Student: The target is the divalent-cation tolerance protein CutA from a candidate division WOR-3 bacterium: MEENIILIICTFPDKDSALKVSKFLIQNKLAACVNIFPCESFFYWENKLSEEKEYIAFIKTREKLFEKVKKEIEKIHPYSIPEIISFKISNVNEKYFEWVLRETKEVNI

The starting nanobody, numbered sequentially along its chain, is: EVQLVESGGGLVQAGGSLRLSCAASGRTDSINSMGWFRQAPGKERTFVARIFVSSGKIYYADSVKGRFTISRDNAKNTVYLQMNSLKPEDTAIYYCAATLPGLHRQNGWYWGQGTQVTVSS

Co-folded model of the target and the binder:
Amino acid sequence: MEENIILIICTFPDKDSALKVSKFLIQNKLAACVNIFPCESFFYWENKLSEEKEYIAFIKTREKLFEKVKKEIEKIHPYSIPEIISFKISNVNEKYFEWVLRETKEVNI
Amino acid sequence: EVQLVESGGGLVQAGGSLRLSCAASGRTDSINSMGWFRQAPGKERTFVARIFVSSGKIYYADSVKGRFTISRDNAKNTVYLQMNSLKPEDTAIYYCAATLPGLHRQNGWYWGQGTQVTVSS
């Protein structure tokens, strides 16, 4: 297969910010589907263990759209160090793969 | 914690220019980014421009790219929006916005009270 699809993971401080980004990506055909889950996060920040309730988004789209998705998220994301990471989808059923391609823009020059 | 005060809005004819200013006060030494959003009547607030303090990286909405310029002065806590080639579609309340440092904080954007920009045809 010459075309690849990816899962992008991005976390948000609240549901409304996750929804705003998700709707924008879907409406502009930058993503085919976004799943949003509540999560609990643990990390050190400023030498203190932080415990935060957040929302995580699973964004399914074309590999070639990663940079455009990242740029659009960075425009409005409230965090100074937003999490925007991706995984290549190694295996996918044929109908879902075709659907992702139908629902997303092809990358032009 | 951070207060934002916009100025420079007004009425202008299409094709004209305006310059908006936003002064930040309070805990300004912690500001990560500053920017502008706008809200047209009956619409949701939308992104216009953003500048990151440390890196100087700048983003624009596609609809204003090439016409609007965001900048920060030497004092570091005032941001400007130079708006050129204004169109009636640019009519909106313009909000200054700021973020503080954070990786996984509950804090979102801090907002000013807004300044009205009206572009007549």

Tutor: All structures and binding effects here are computed rather than measured, so experiments might show something different.

Student: The first round makes the binder swaps F52Y, L100I, P101R and G108L. The original residues only graze the target: Phe52 at Glu74, Leu100 at Pro78 and Ser80, Pro101 at Trp45 and Ser80, and Gly108 at Pro78. Does affinity improve?

Tutor: No, predicted affinity drops, so the starting design remains our reference. The variant has no reliable pose, and no single swap can be blamed.

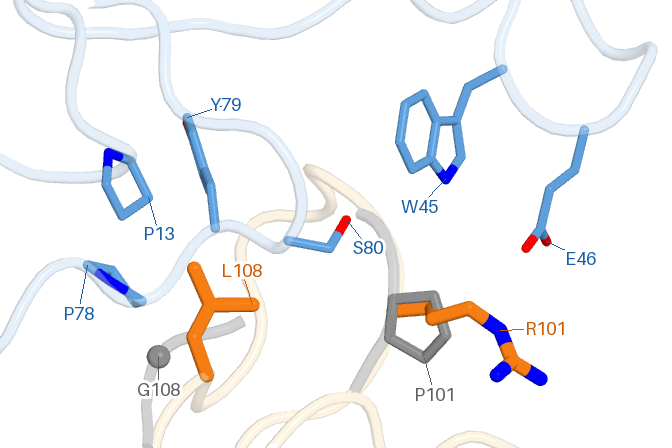
G108L and P101R near target Trp45, Pro78 and Ser80, with old side chains gray, new ones orange and target residues blue. In every panel, a dashed line is a polar contact in that particular model; the discussion ignores those that don't recur across predictions.

Student: True or false: P101W, replacing the proline that grazes target Trp45 and Ser80, strengthens binding.

Tutor: True, predicted binding improves, and this becomes the reference. Trp101 rests against target Ser80, and its broad ring probably buries more surface. Binder Leu103 also gains target Tyr79, while binder His104 loses target Glu54.

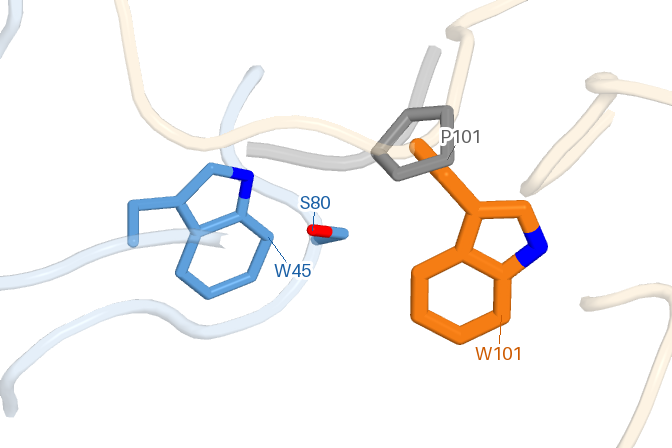
P101W beside target Trp45 and Ser80.

Student: Next come N32Q, Y59F, L103T and G108V. Asn32 touches target Ser80, and Tyr59 lies against target Lys71, Glu74 and Lys75, hydrogen-bonding to Glu74. Leu103 meets target Phe43, Trp45, Tyr79 and Ile81, while Gly108 skims target Pro78. Would recognition suffer?

Tutor: Yes, predicted recognition suffers badly. The binder cannot be placed with confidence, so the cause is unresolved.

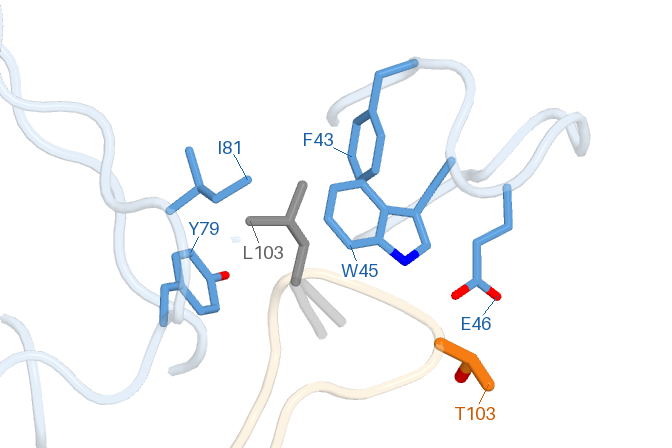
L103T overlaid on the reference pose, among target Phe43, Trp45, Tyr79 and Ile81.

Student: Does G108P alone, at the glycine skimming target Pro78, impair binding?

Tutor: Yes, modelled binding is impaired. Pro108 makes no lasting contact. Binder Trp101 gains target Trp45 and Ile81, but binder Leu103 loses target Phe43 and Trp45, and binder Gly102 shifts its backbone hydrogen bond from target Ser80 to Trp45. Proline may bend the CDR3 loop unfavorably.

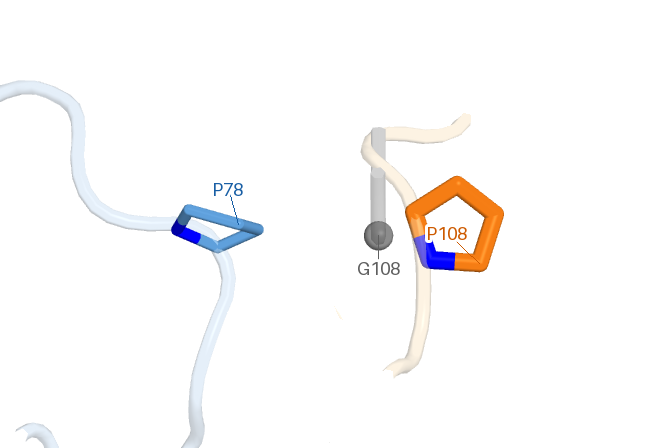
G108P beside target Pro78.

Student: Take Y59H, L100T, G102A and R105N. Tyr59 sits on the target helix around Glu74, Leu100 brushes target Ser80, Gly102 bonds to that serine, and Arg105 has no stable partner. Is this variant worse than the reference?

Tutor: Yes, it is predicted to be far worse. No dependable pose emerges to show which swap matters.

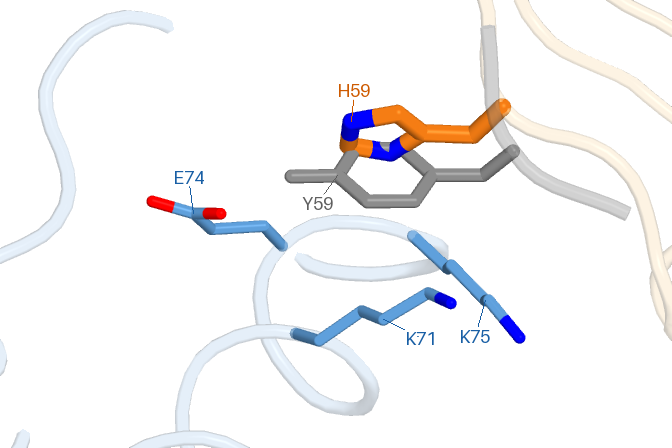
Y59H beside target Lys71, Glu74 and Lys75.

Student: Binder Arg50 hydrogen-bonds to the target backbone at Glu74 and His77. Can you tell me whether R50K improves affinity?

Tutor: No, computed affinity falls sharply, with no trustworthy pose. Lysine keeps the charge, which suggests that the site needs arginine's reach and its forked set of hydrogen-bond donors.

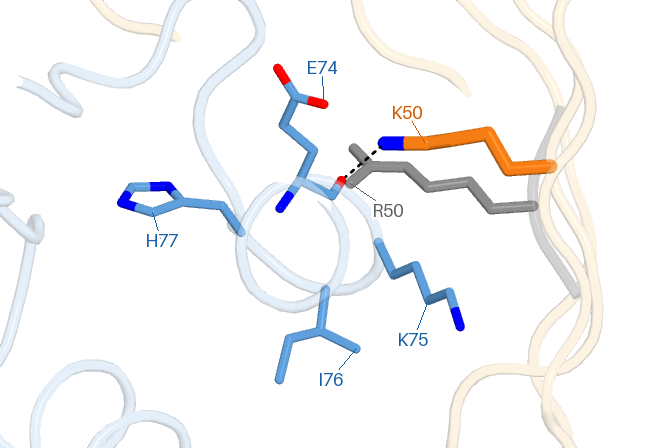
R50K near target Glu74 and His77.

Student: Binder Leu103 contacts target Phe43, Trp45, Tyr79 and Ile81. True or false: L103P strengthens binding.

Tutor: True, predicted binding improves, and L103P joins P101W in the reference. Pro103 keeps only target Trp45, but binder Trp101 now reaches target Trp45 and Ile81, and the backbone of binder His104 bonds to target Glu52. Proline may hold the loop in a shape that serves its neighbors.

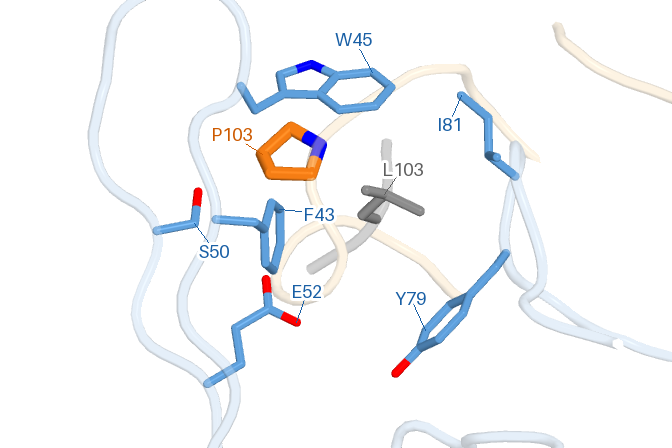
L103P among target Phe43, Trp45, Tyr79 and Ile81.

Student: Y59R replaces the tyrosine lying on target Lys71, Glu74 and Lys75. Suppose I say it impairs recognition. True?

Tutor: True, predicted recognition is severely impaired, and no clear pose remains. Arginine could in principle pair with the glutamate, but it probably fits poorly beside two lysines whose hydrocarbon stems suit a ring.

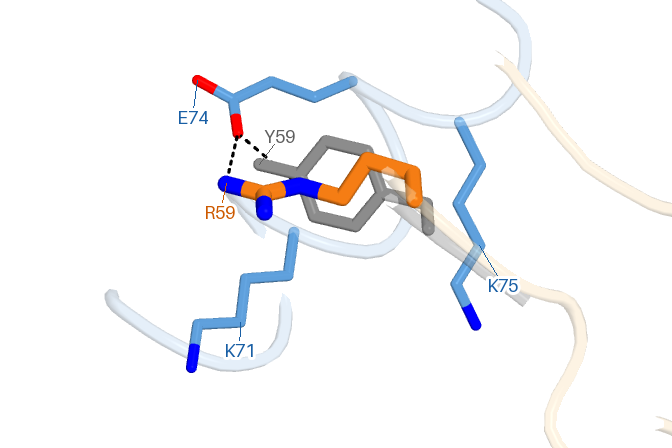
Y59R beside target Lys71, Glu74 and Lys75.

Student: Binder Phe52 hardly reaches target Glu74. Does F52Y by itself impair binding?

Tutor: Yes, heavily, in the prediction. Tyr52 gains a hydrogen bond to the backbone of target Glu74, while binder Trp101 loses target Trp45. These small changes don't readily explain so large a drop.

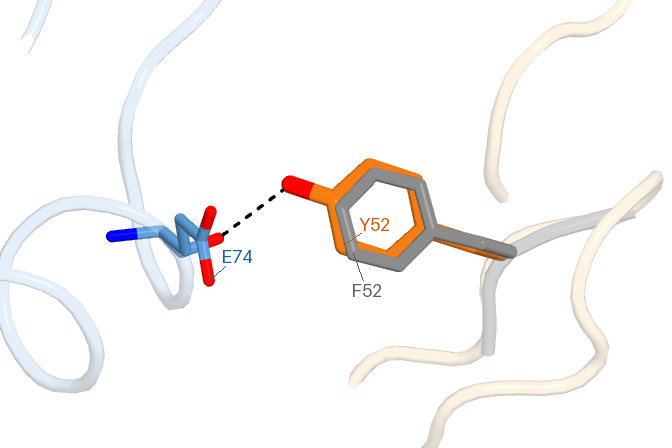
F52Y beside target Glu74.

Student: Now consider N32D, T99V, R105T and Q106R. Asn32 touches target Ser80, Thr99 touches target Pro78, Arg105 leans on target Glu52 and bonds to it through its own backbone, and Gln106 has no regular partner. Is this variant worse than the reference?

Tutor: No, it is predicted to bind better, and all four swaps carry forward. Asp32 keeps target Ser80, and Val99 spans target Pro78, Tyr79 and Ser80. Thr105 settles against that tyrosine, which Arg106 just brushes. Binder Lys57 gains a salt bridge to target Glu74, while binder His104 and Asn107 lose target Glu52 and Tyr79, respectively. Better nonpolar packing may contribute, though this round cannot apportion credit.

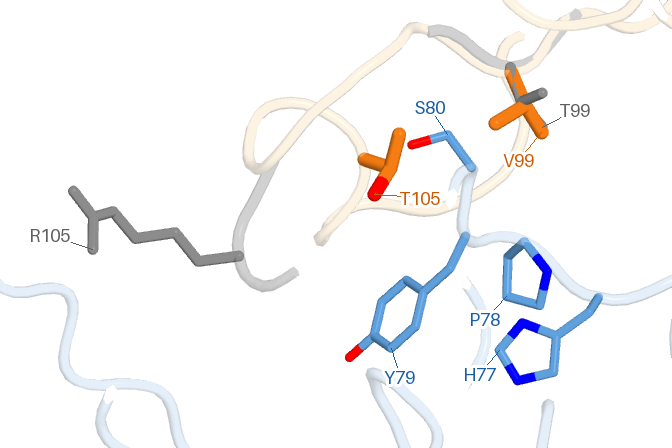
R105T and T99V near target Pro78, Tyr79 and Ser80, with the old binder laid onto the new pose.

Student: Does V99L, at the valine spanning target Pro78, Tyr79 and Ser80, improve affinity?

Tutor: No, expected affinity drops steeply. Leu99 retains target Pro78 and Tyr79 but loses Ser80. Leucine is longer and branches farther out, which may be awkward in a snug space.

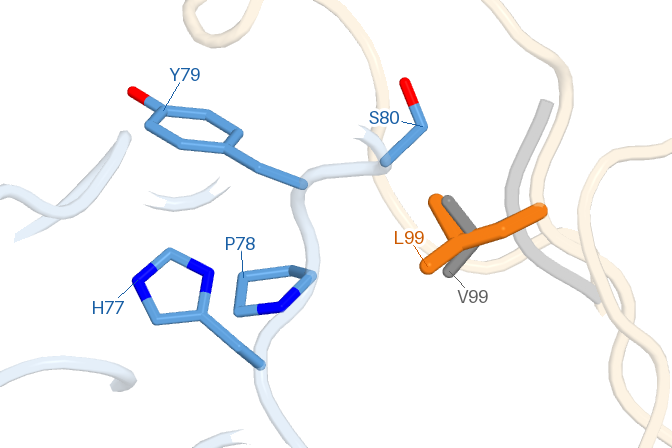
V99L beside target Pro78, Tyr79 and Ser80.

Student: True or false: V99W, facing that same target stretch, strengthens binding.

Tutor: False; predicted binding gets much weaker, without a convincing pose. As with leucine, excess bulk is a likely cause.

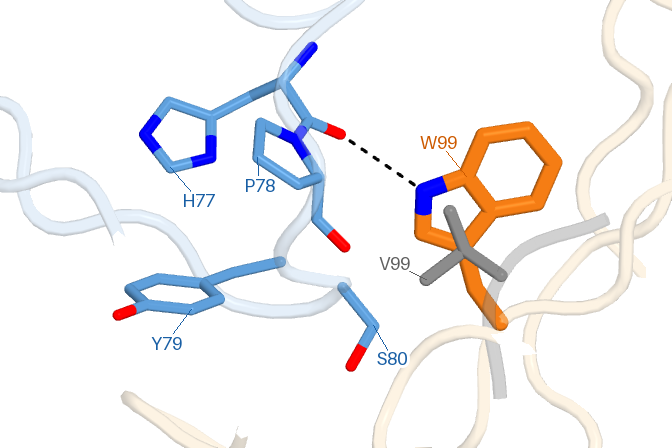
V99W beside target Pro78, Tyr79 and Ser80.

Student: This round combines L100H, W101Q, G102M and P103Q. Leu100 brushes target Ser80 and Gly102 bonds to it, while Trp101 covers target Trp45 and Ile81, and Pro103 also meets that Trp45. Is it true that recognition would be impaired?

Tutor: True, and greatly so in the model. His100, Gln101 and Met102 merely graze target Ser80, Gln103 scarcely meets target Trp45, and binder Lys57 loses its salt bridge. Together the swaps seem to strip the loop of its nonpolar grip and its backbone bond.

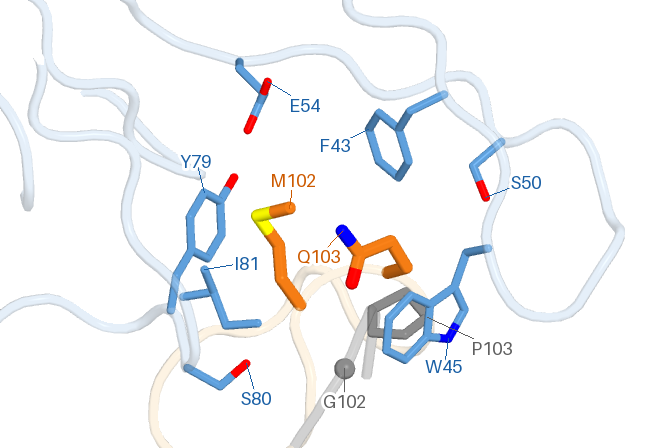
P103Q and G102M near target Trp45, Ser80 and Ile81.

Student: Binder Arg50 bonds to the target backbone at Glu74 and His77, and now also lies against Lys75. Does R50E impair binding?

Tutor: Yes, predicted binding is far weaker, with no settled pose. Glutamate cannot donate those hydrogen bonds, and target Glu74 probably repels it.

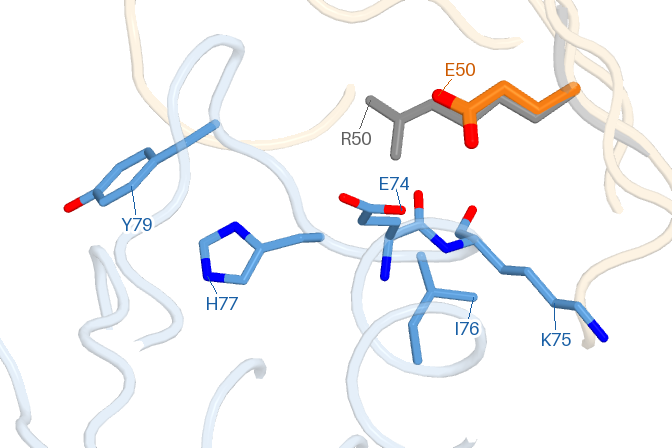
R50E overlaid on the reference pose, near target Glu74, Lys75 and His77.

Student: What about R50Y, K57S, T105S and G108S? Arg50 holds the target backbone, Lys57 pairs with target Glu74, Thr105 touches target Tyr79, and Gly108 skims target Pro78. Is this variant worse?

Tutor: Yes, its computed binding is far worse, and its placement is uncertain. Losing both positive groups near target Glu74 may matter, but the swaps aren't separated here.

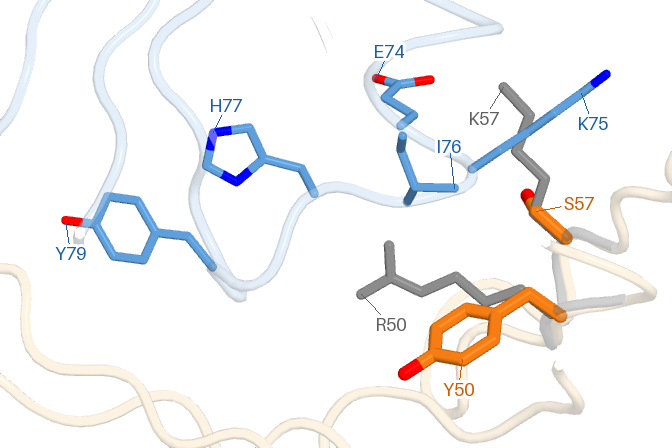
R50Y and K57S overlaid on the reference pose, near target Glu74 and His77.

Student: V99T restores threonine where valine contacts target Pro78, Tyr79 and Ser80. Does affinity improve?

Tutor: No, predicted affinity drops. Thr99 keeps only target Pro78. The two side chains have similar shapes, so the site apparently prefers a methyl to a hydroxyl, which supports a share for valine in the earlier gain.

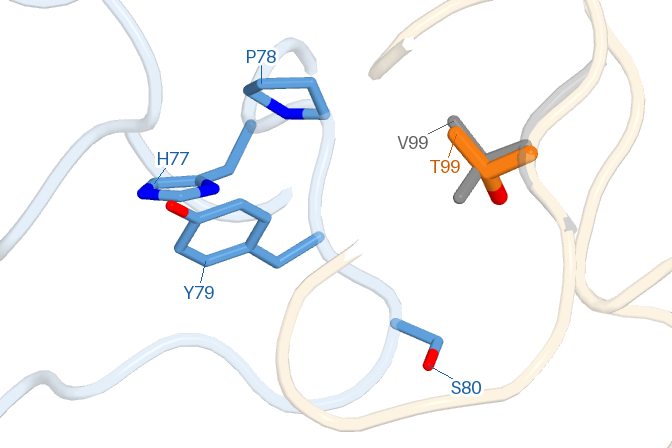
V99T beside target Pro78, Tyr79 and Ser80.

Student: Binder Tyr59 covers target Lys71, Glu74 and Lys75 and bonds to the glutamate. True or false: Y59H alone strengthens binding.

Tutor: False; modelled binding weakens. His59 still touches target Glu74 and Lys75 but loses Lys71 and the hydrogen bond, although binder Asp62 gains a salt bridge to target Lys75. The smaller ring probably lacks tyrosine's reach.

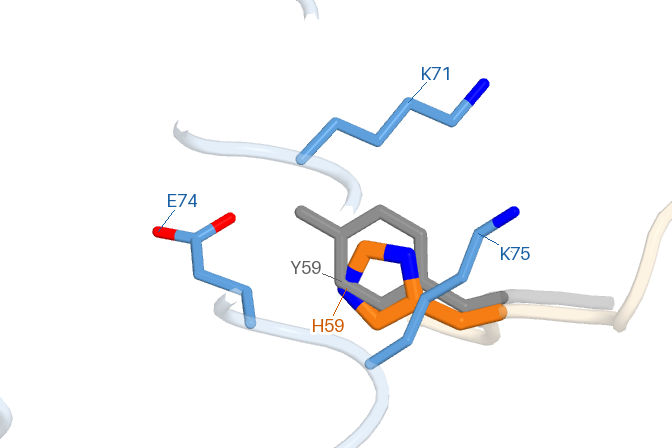
Y59H with target Lys71, Glu74 and Lys75.

Student: R50Y alone removes the arginine bonded to the target backbone at Glu74 and His77. Say it impairs recognition. True?

Tutor: True, predicted recognition is much poorer, with no credible pose. Tyrosine presumably cannot bridge those backbone oxygens as arginine does.

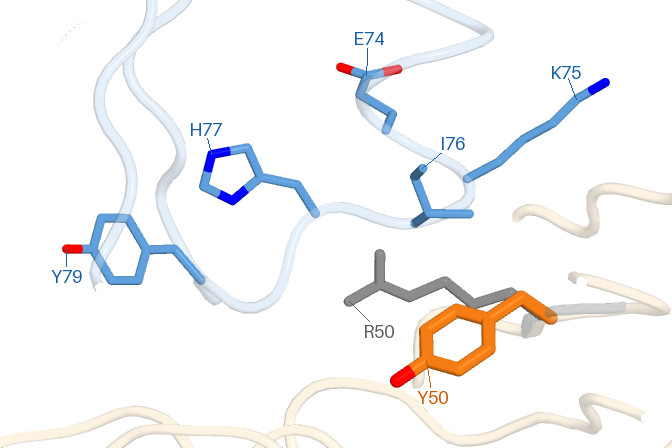
R50Y overlaid on the reference pose, near target Glu74, Lys75 and His77.

Student: Consider R50Q, Y59W, P103Y and R106K. Arg50 and Tyr59 hold the target around Glu74 and Lys75, Pro103 meets target Trp45, and Arg106 brushes target Tyr79. Is this variant worse than the reference?

Tutor: Yes, it is predicted to be far worse, and its pose is unresolved. Losing Arg50 could be enough, judging from the single swaps, but the others may contribute.

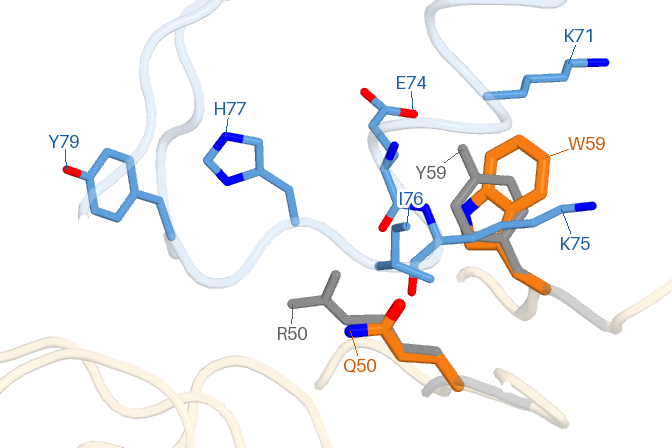
Y59W and R50Q overlaid on the reference pose, near target Lys71, Glu74, Lys75 and His77.

Student: Which design comes out best overall?

Tutor: The one carrying N32D, T99V, P101W, L103P, R105T and Q106R. It has a confidently modelled interface and is predicted to bind far better than the start: EVQLVESGGGLVQAGGSLRLSCAASGRTDSIDSMGWFRQAPGKERTFVARIFVSSGKIYYADSVKGRFTISRDNAKNTVYLQMNSLKPEDTAIYYCAAVLWGPHTRNGWYWGQGTQVTVSS

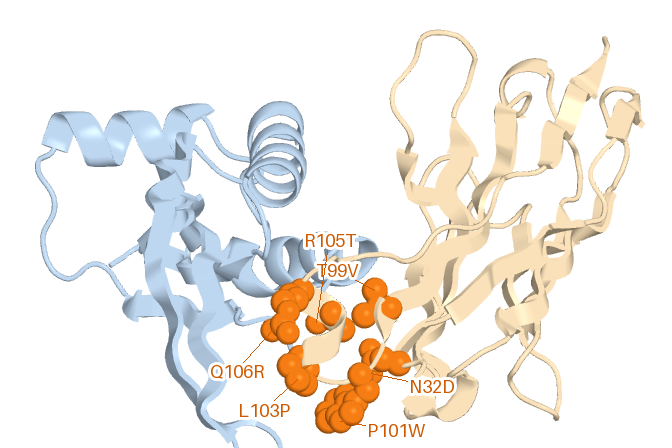
The whole final complex, with the target pale blue, the binder pale orange and side chains that differ from the start as orange spheres.

Student: So what does this target want from a binder?

Tutor: Around the target's helix, the predictions favor arginine at binder position 50 to bond to the backbone, and tyrosine at 59 to cover target Lys71, Glu74 and Lys75. Binder Lys57 adds a salt bridge, and binder Phe37, Phe47 and Trp109, which are never varied, surround target Ile76.

Along the target's Pro78 to Ile81 loop and its Trp45, they favor a compact, nonpolar valine at binder position 99, tryptophan at 101 and proline at 103, with the backbone of binder Gly102 bonding to target Ser80.

In the binder, they disfavor replacing Arg50, even with lysine, and using larger or more polar residues at 99, histidine or arginine at 59, tyrosine at 52 or proline at 108. Those last two positions hardly touch the target, so light contact doesn't make a position safe to change.